Reshaping a nanobody against a plant glutaredoxin domain

The target is a glutaredoxin domain-containing protein from the flowering plant group Mesangiospermae, and the sequence used here may be just one domain of it.

Target sequence: MCKAKSINKTYCGYCQRVKHLLTQLGVSYKVVKLDKEGDGAVVQSALADWTGLTTVPNVFIGGNHIGGCDSVTEKHQAGQLVPLLRSARAVET

The site combines a helical face (V42, V43, S45, A46, L47, D49 and W50), strand residues (K5, I7, K30, V32 and F60) and loop residues (M1, C2, E37, G38, D39 and G63). The binder is a nanobody, with three variable loops called CDR1, CDR2 and CDR3.

Starting sequence: EVQLVESGGGVVQPGGSLRLSCVASRITFNRILMAWYRQTPGNQRDWLATISNPGKIAYADSVKGRFTVSRDNAKNTVYLQMNSLRPEDTALYYCRDTLSDYWGQGTLVTVSS

The predicted pose of the binder on its target:
Amino acid sequence: MCKAKSINKTYCGYCQRVKHLLTQLGVSYKVVKLDKEGDGAVVQSALADWTGLTTVPNVFIGGNHIGGCDSVTEKHQAGQLVPLLRSARAVET
Amino acid sequence: EVQLVESGGGVVQPGGSLRLSCVASRITFNRILMAWYRQTPGNQRDWLATISNPGKIAYADSVKGRFTVSRDNAKNTVYLQMNSLRPEDTALYYCRDTLSDYWGQGTLVTVSS
């Protein structure tokens, strides 16, 4: 069972904003840093083929693809992000 | 849960060849990205090669041209063909399902005169 995972790059401002939000919400999440991996380009390409998202951050909650910074922010503003995190047990109840 | 089992390691002379296998049992639904690493005592695991489904490949510069990664999806198996082996290739070799972050137990390769 996957909790929450964010596919990032180290010097990405949008990635930092998503991390900040998830940290504020007390989320237990994993970060994969593409620019720290020698296969980062292949990983990014494979994720684009699988999910349709070519950019970072690329966020998954409970195994479901959520999207990038805008998608996560929109779900949070709509009151939908925290329920998703709770149902995936990515935050403490 | 994914289980990854490497095999094919052994002792070989410099210039020799070995083919490693990584068999994924149970759920390998993250077979989208499979990778090979190696490790010597006291060091971090070094990335060697990655293969995606449908088959994009990347190699570390240290092994490019000598190692070839391939996959057989019908057998849930990823291979690492190692040619022109050198003593510095001596290591414990691991496969990894990159997205799930599962690792195999490793298979030992020794390149020695």

Residues are numbered sequentially along each chain, not by an antibody scheme. Nothing here is measured experimentally: structures and binding effects alike are computational predictions. Each design makes substitutions in the best binder so far, the incumbent. The starting nanobody cannot be placed reliably on the target, so its contacts are unknown.

The predicted affinity of L33V + K56D + L99I is unaltered. These substitutions shorten a hydrophobic side chain in CDR1, reverse a charge in CDR2 and shift a side-chain branch in CDR3. The binder's placement stays uncertain, and the starting sequence remains the incumbent.

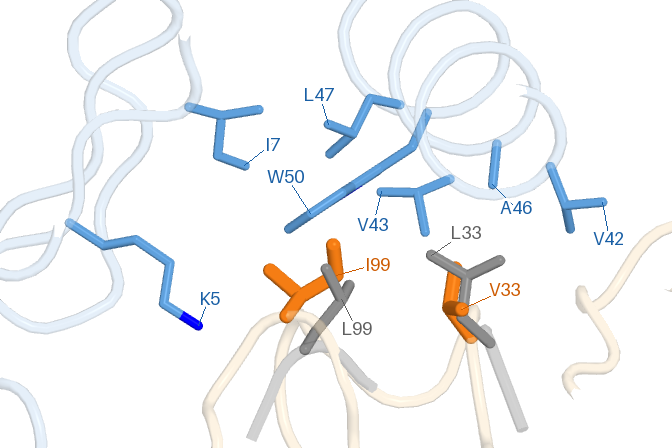
L33V and L99I near target K5, V43, L47 and W50, with old side chains in gray, new ones in orange and target residues in blue. These views use one predicted model apiece and draw its polar contacts as dashes; a bond that most other predictions lack is treated as absent in the text.

The computed verdict on T50E + D101G is reduced binding. CDR2 gains a negative charge, while CDR3 trades one for flexible glycine. No trustworthy contacts explain the loss, and the pair is dropped.

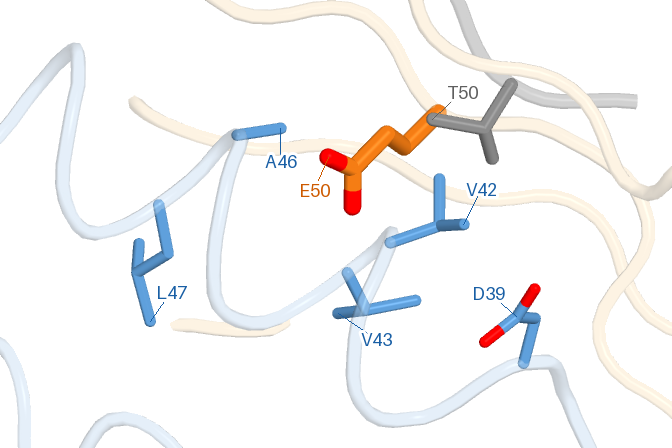
T50E with target D39, V42, V43, A46 and L47.

Modelled binding with K56T + S100L holds. A long, charged CDR2 side chain becomes short and neutral, and a small polar one in CDR3 becomes hydrophobic. The docking is still unresolved, and neither is kept.

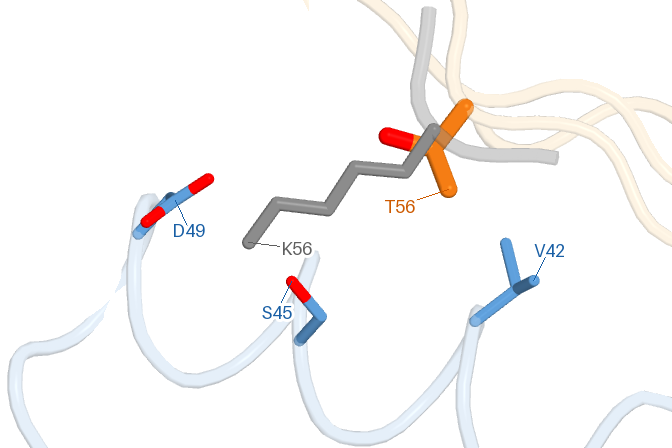
K56T with target V42, S45 and D49.

For S52T, the prediction is no change from the incumbent. Threonine keeps the hydroxyl at this CDR2 position and adds a methyl group, without settling how the binder sits.

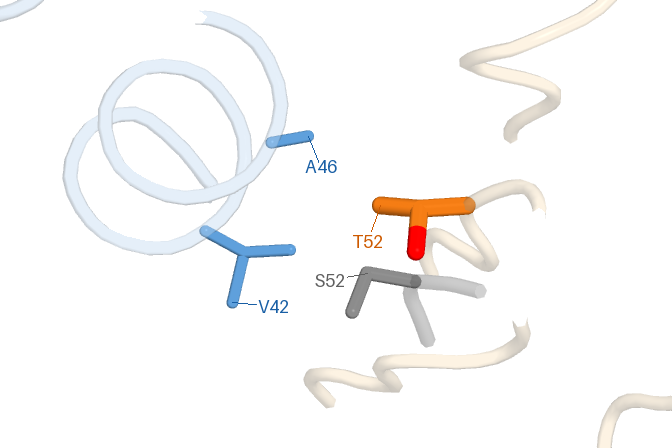
S52T with target V42 and A46.

Looking at L99I alone, the predicted effect is neutral. The two side chains are equal in size and similarly hydrophobic, and neither gives CDR3 a dependable place on the target.

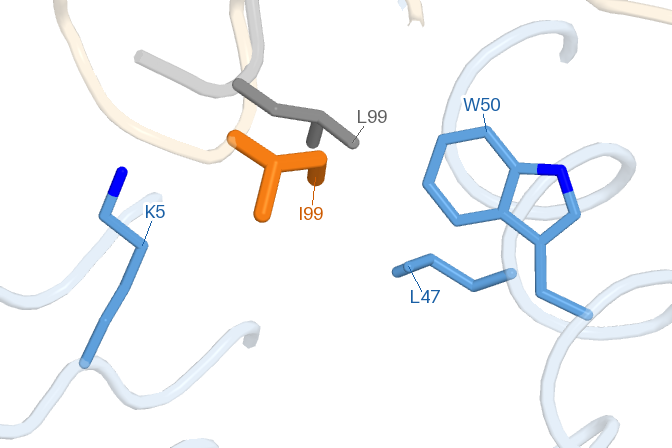
L99I with target K5, L47 and W50.

Expected affinity with N53L is unaltered. Exchanging a polar amide in CDR2 for a hydrocarbon of similar size leaves the complex just as ill-defined.

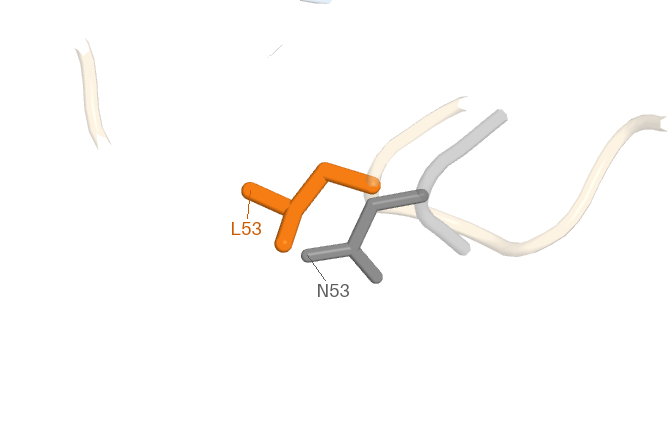
N53L, with no target residue near enough to draw.

The verdict on I57G is unchanged predicted binding. Glycine removes this CDR2 side chain altogether, so the isoleucine appears to contribute little in a binder that still lacks a clear orientation.

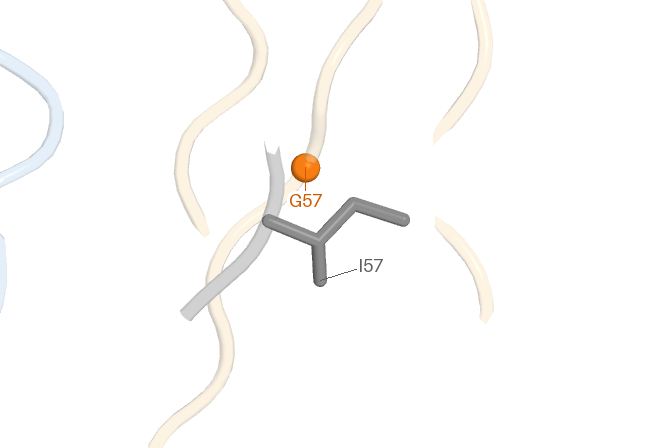
I57G, with no target residue within drawing distance.

Computed binding with T28D + L99I holds. Pairing a new negative charge in CDR1 with the CDR3 isoleucine yields no interpretable interface, and the incumbent stays.

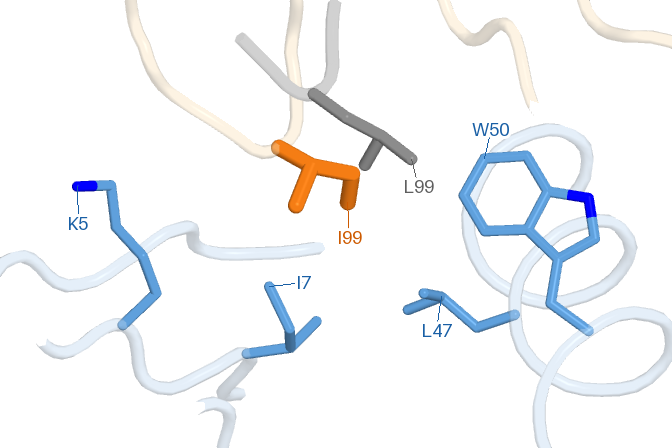
L99I with target K5, I7, L47 and W50.

With D101N, the binder is predicted to match the incumbent. Asparagine preserves the shape of this CDR3 residue while removing its charge, which suggests that the charge is not the main obstacle to docking.

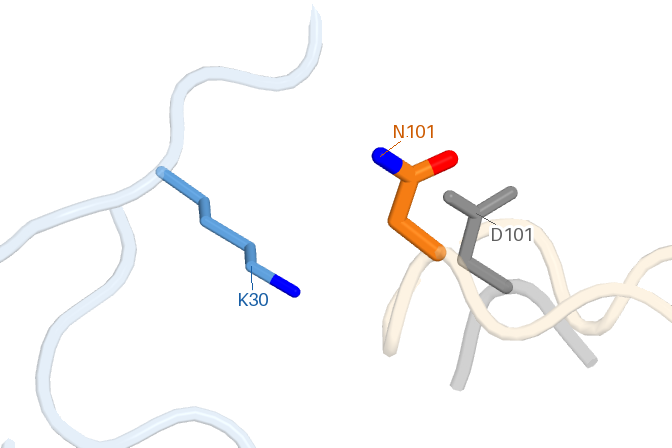
D101N with target K30.

Looking at T50Y + L99I, the modelled verdict is unfavorable. Because L99I alone is neutral, suspicion falls on the large aromatic ring introduced into CDR2. The geometry is too uncertain to show a clash or any other cause.

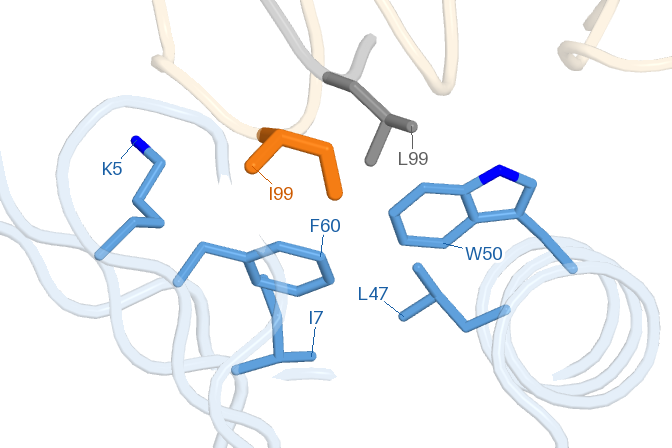
L99I with target K5, I7, L47, W50 and F60.

Predicted affinity for T50K + I57T + R96Q is compromised. CDR2 gains a positive charge and swaps a hydrophobic residue for a polar one, while CDR3 loses a positive charge. There are no reliable contacts to consult, but this is the third setback to replace binder T50 with something larger.

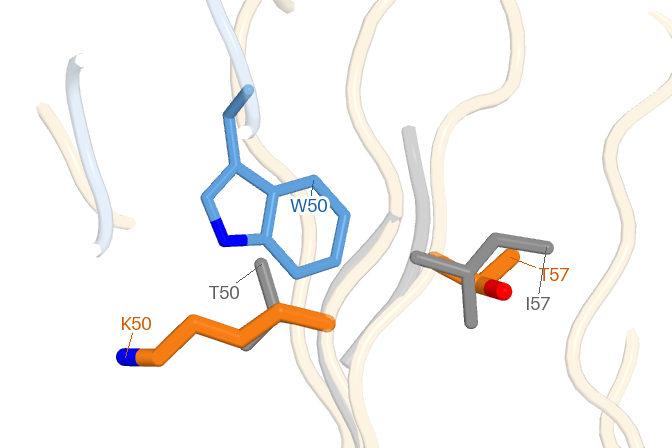
T50K and I57T with target W50, the old binder laid onto the new pose.

The computed verdict on D101G is unchanged binding. Although the placement remains unclear, this helps interpret T50E + D101G: the CDR3 glycine is tolerated alone, making T50E the likelier source of that loss. The starting sequence is still the incumbent.

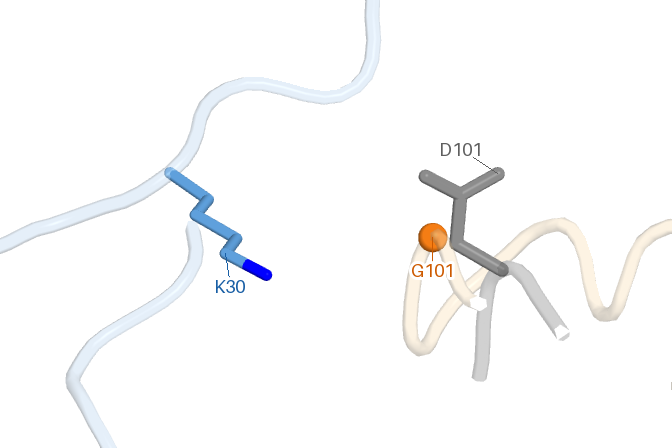
D101G with target K30.

Predicted binding with T98R improves, and this design becomes the incumbent. The nanobody now takes up a credible position on the target. In CDR3, R98 forms salt bridges with target E37 and D39, plus a backbone hydrogen bond to target K5.

Threonine is short and neutral, whereas arginine carries a broad, positively charged group at the end of a long chain. That suits a loop with two acidic residues close together, and the pairing plausibly anchors the whole binder. As the only substitution, T98R can take the credit.

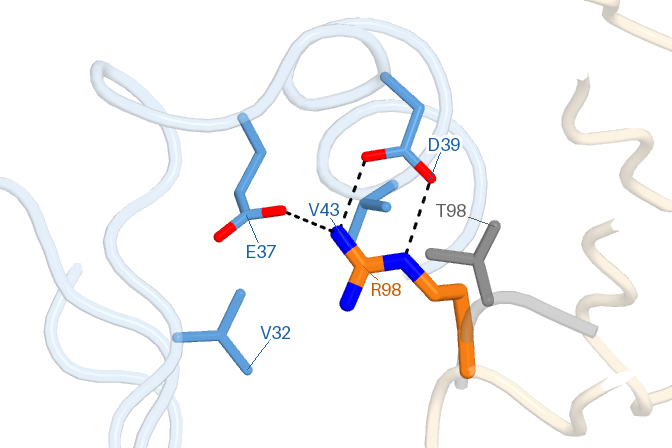
T98R with target V32, E37, D39 and V43.

For P54V + I57V + R98W, the prediction is a regression from the incumbent. Tryptophan keeps the backbone hydrogen bond to target K5 and lies against K5, I7, V32, V43 and L47, but the salt bridges disappear. In CDR2, V54 loses proline's faint contact with target D49, while V57 grazes target V42 as isoleucine does. Binder A58 gains contact with V42, and binder K56 stops resting on V42 and S45.

The likely lesson is that extra hydrophobic contact does not repay the loss of charge pairing at the acidic loop, though the CDR2 substitutions may share the blame. R98 stays.

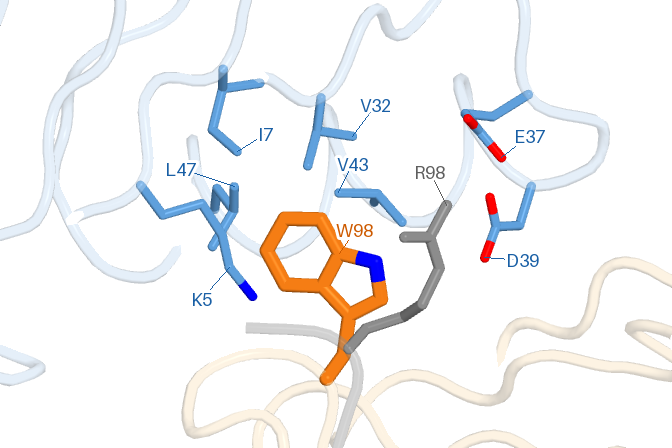
R98W with target K5, I7, V32, E37, D39, V43 and L47.

Looking at L99I + S100L, the predicted verdict is favorable, and both substitutions carry forward. Like the leucine it replaces, I99 makes a backbone hydrogen bond to target K5 and nestles against L47 and W50, but it also reaches F60. Where S100 only brushes target M1, C2 and K5, L100 sits against G63 and forms a hydrogen bond with C2, backbone to backbone. Binder R98 also picks up contact with target V43.

CDR3 seems to fit this hydrophobic surface more closely. Both substitutions appear in neutral designs before T98R, so their value may depend on an anchored loop, or on each other. Their separate shares here are unknown.

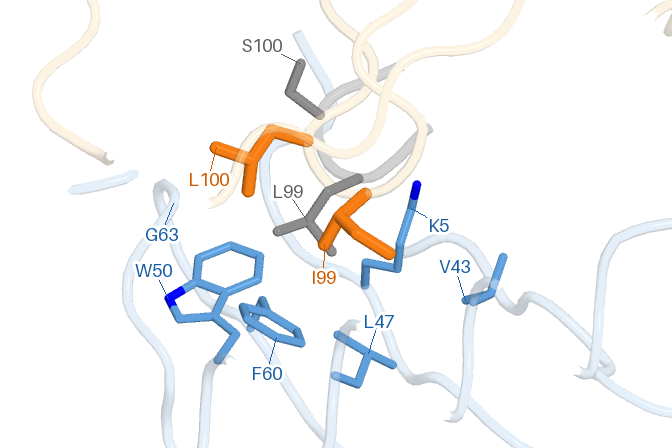
L99I and S100L with target K5, V43, L47, W50, F60 and G63.

Modelled affinity for F29Q + R31N, both in CDR1, is compromised. Position 29 has no lasting target contact in either form. R31 leans on target W50, as arginines often do on aromatic rings, and the shorter asparagine loses that contact. Binder I32 meets W50 instead, but I99 loses target F60 and L100 loses target G63. Either the missing arginine or a loop reshaped by removing phenylalanine could be responsible, and the pair is discarded.

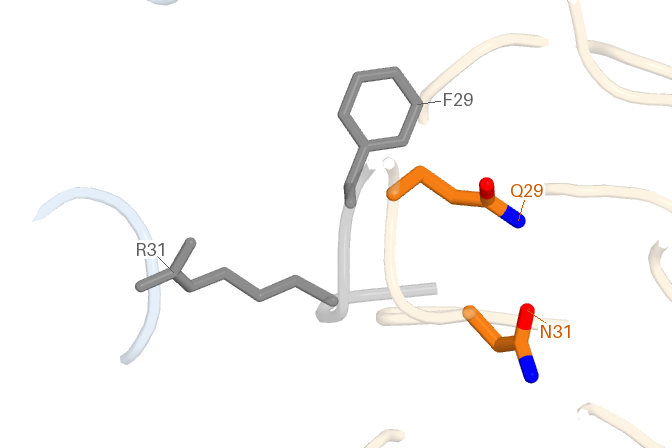
F29Q and R31N, the old binder laid onto the new pose, with no target residue near enough to draw.

The verdict on P54K is unchanged predicted binding. The CDR2 proline only skims target D49, whereas lysine rests against it. Despite the opposite charges, no salt bridge forms in this model, and the incumbent keeps its proline.

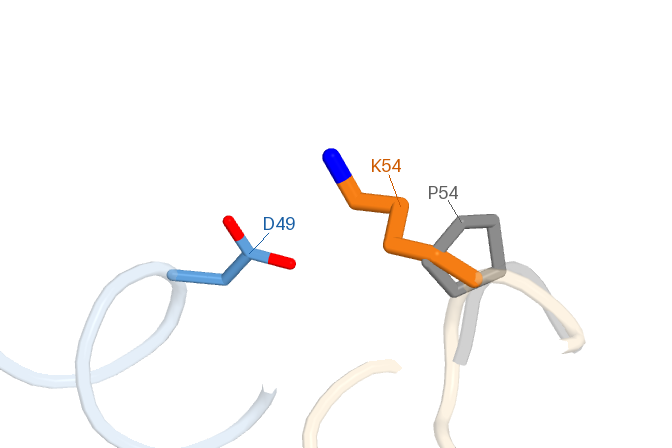
P54K with target D49.

Computed binding with N30S + N53L + P54K worsens. This time K54 does form a salt bridge with target D49, but L53 gives up asparagine's light contact with that residue. Position 30 in CDR1 has no steady contact before or after, yet neighboring R31 loses target W50 and binder I32 takes its place.

Since P54K alone is neutral, the other two substitutions are the likelier culprits. The same exchange at W50 accompanies F29Q + R31N, which hints that the R31 contact is worth protecting. The incumbent stands.

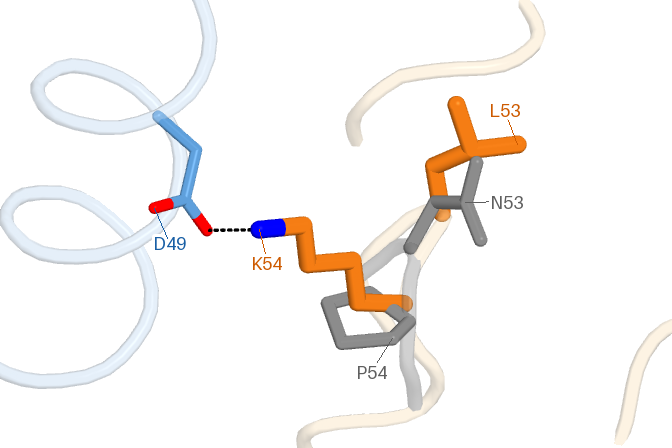
N53L and P54K with target D49.

With L33I + P54K + R96K, the binder is predicted to improve on the incumbent, and all three are kept. K54 replaces proline's glancing contact with close packing and a salt bridge to target D49. In CDR1, I33 retains leucine's contact with target A46 but not V43. In CDR3, K96 remains near the like charge of target K5, just as arginine is. Elsewhere, binder D101 gains a hydrogen bond between its backbone and that of target M1 and loses a salt bridge with target K30, while binder R98 loses contact with V43.

The new bonds to D49 and M1 may outweigh those losses. Still, P54K is not enough alone and its partners are untested singly, so the gain belongs to the combination.

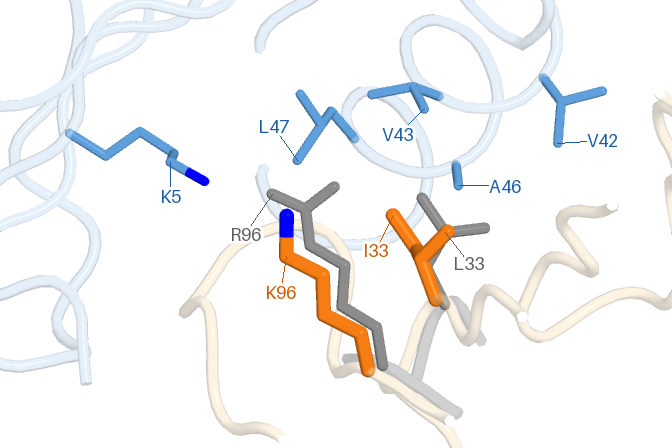
L33I and R96K with target K5, V42, V43, A46 and L47.

This last design is the best overall, carrying L33I + P54K + R96K + T98R + L99I + S100L. It is predicted to bind far better than the start, although confidence in its modelled interface is only moderate.

Final sequence: EVQLVESGGGVVQPGGSLRLSCVASRITFNRIIMAWYRQTPGNQRDWLATISNKGKIAYADSVKGRFTVSRDNAKNTVYLQMNSLRPEDTALYYCKDRILDYWGQGTLVTVSS

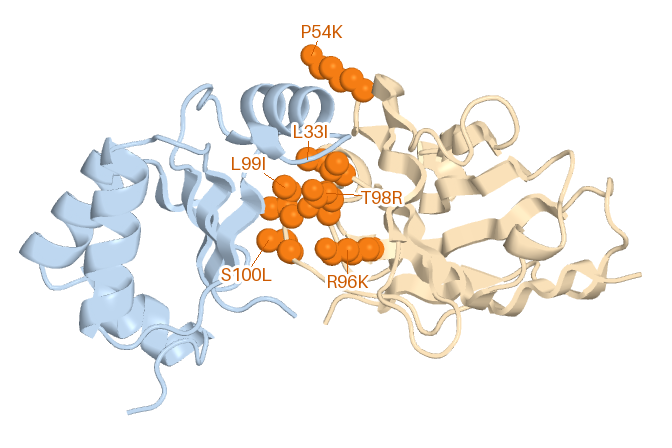
The whole final complex, with the target in pale blue, the binder in pale orange and side chains that differ from the start as orange spheres.

Against this target, the predictions favor a CDR3 that combines charge pairing with hydrophobic fit. The clearest preference is arginine at binder position 98, facing target E37 and D39. Next come branched hydrophobic residues: isoleucine at 99 against target L47, W50 and F60, and leucine at 100 against W50, F60 and G63. Backbone hydrogen bonds tie binder positions 98 to 101 to target K5, C2 and M1, while binder D101 also pairs with the charge of K5 and binder Y102 rests on M1.

Around that core, the models favor binder R31 on target W50, an aliphatic residue at 33 on A46 and, in the right company, lysine at 54 beside D49. Binder K56 meets target V42 and hydrogen-bonds to S45, while binder A58 and framework W47 lie against the acidic loop. Binder T50 hydrogen-bonds to target D39 in the final model, which may be why a small hydroxyl-bearing residue suits that position.

The warnings are less certain, because each comes from designs with several substitutions. The predictions argue against larger side chains at binder position 50, whatever their charge, against trading the salt bridges of R98 for aromatic bulk, and against changes that take R31 off the target's W50.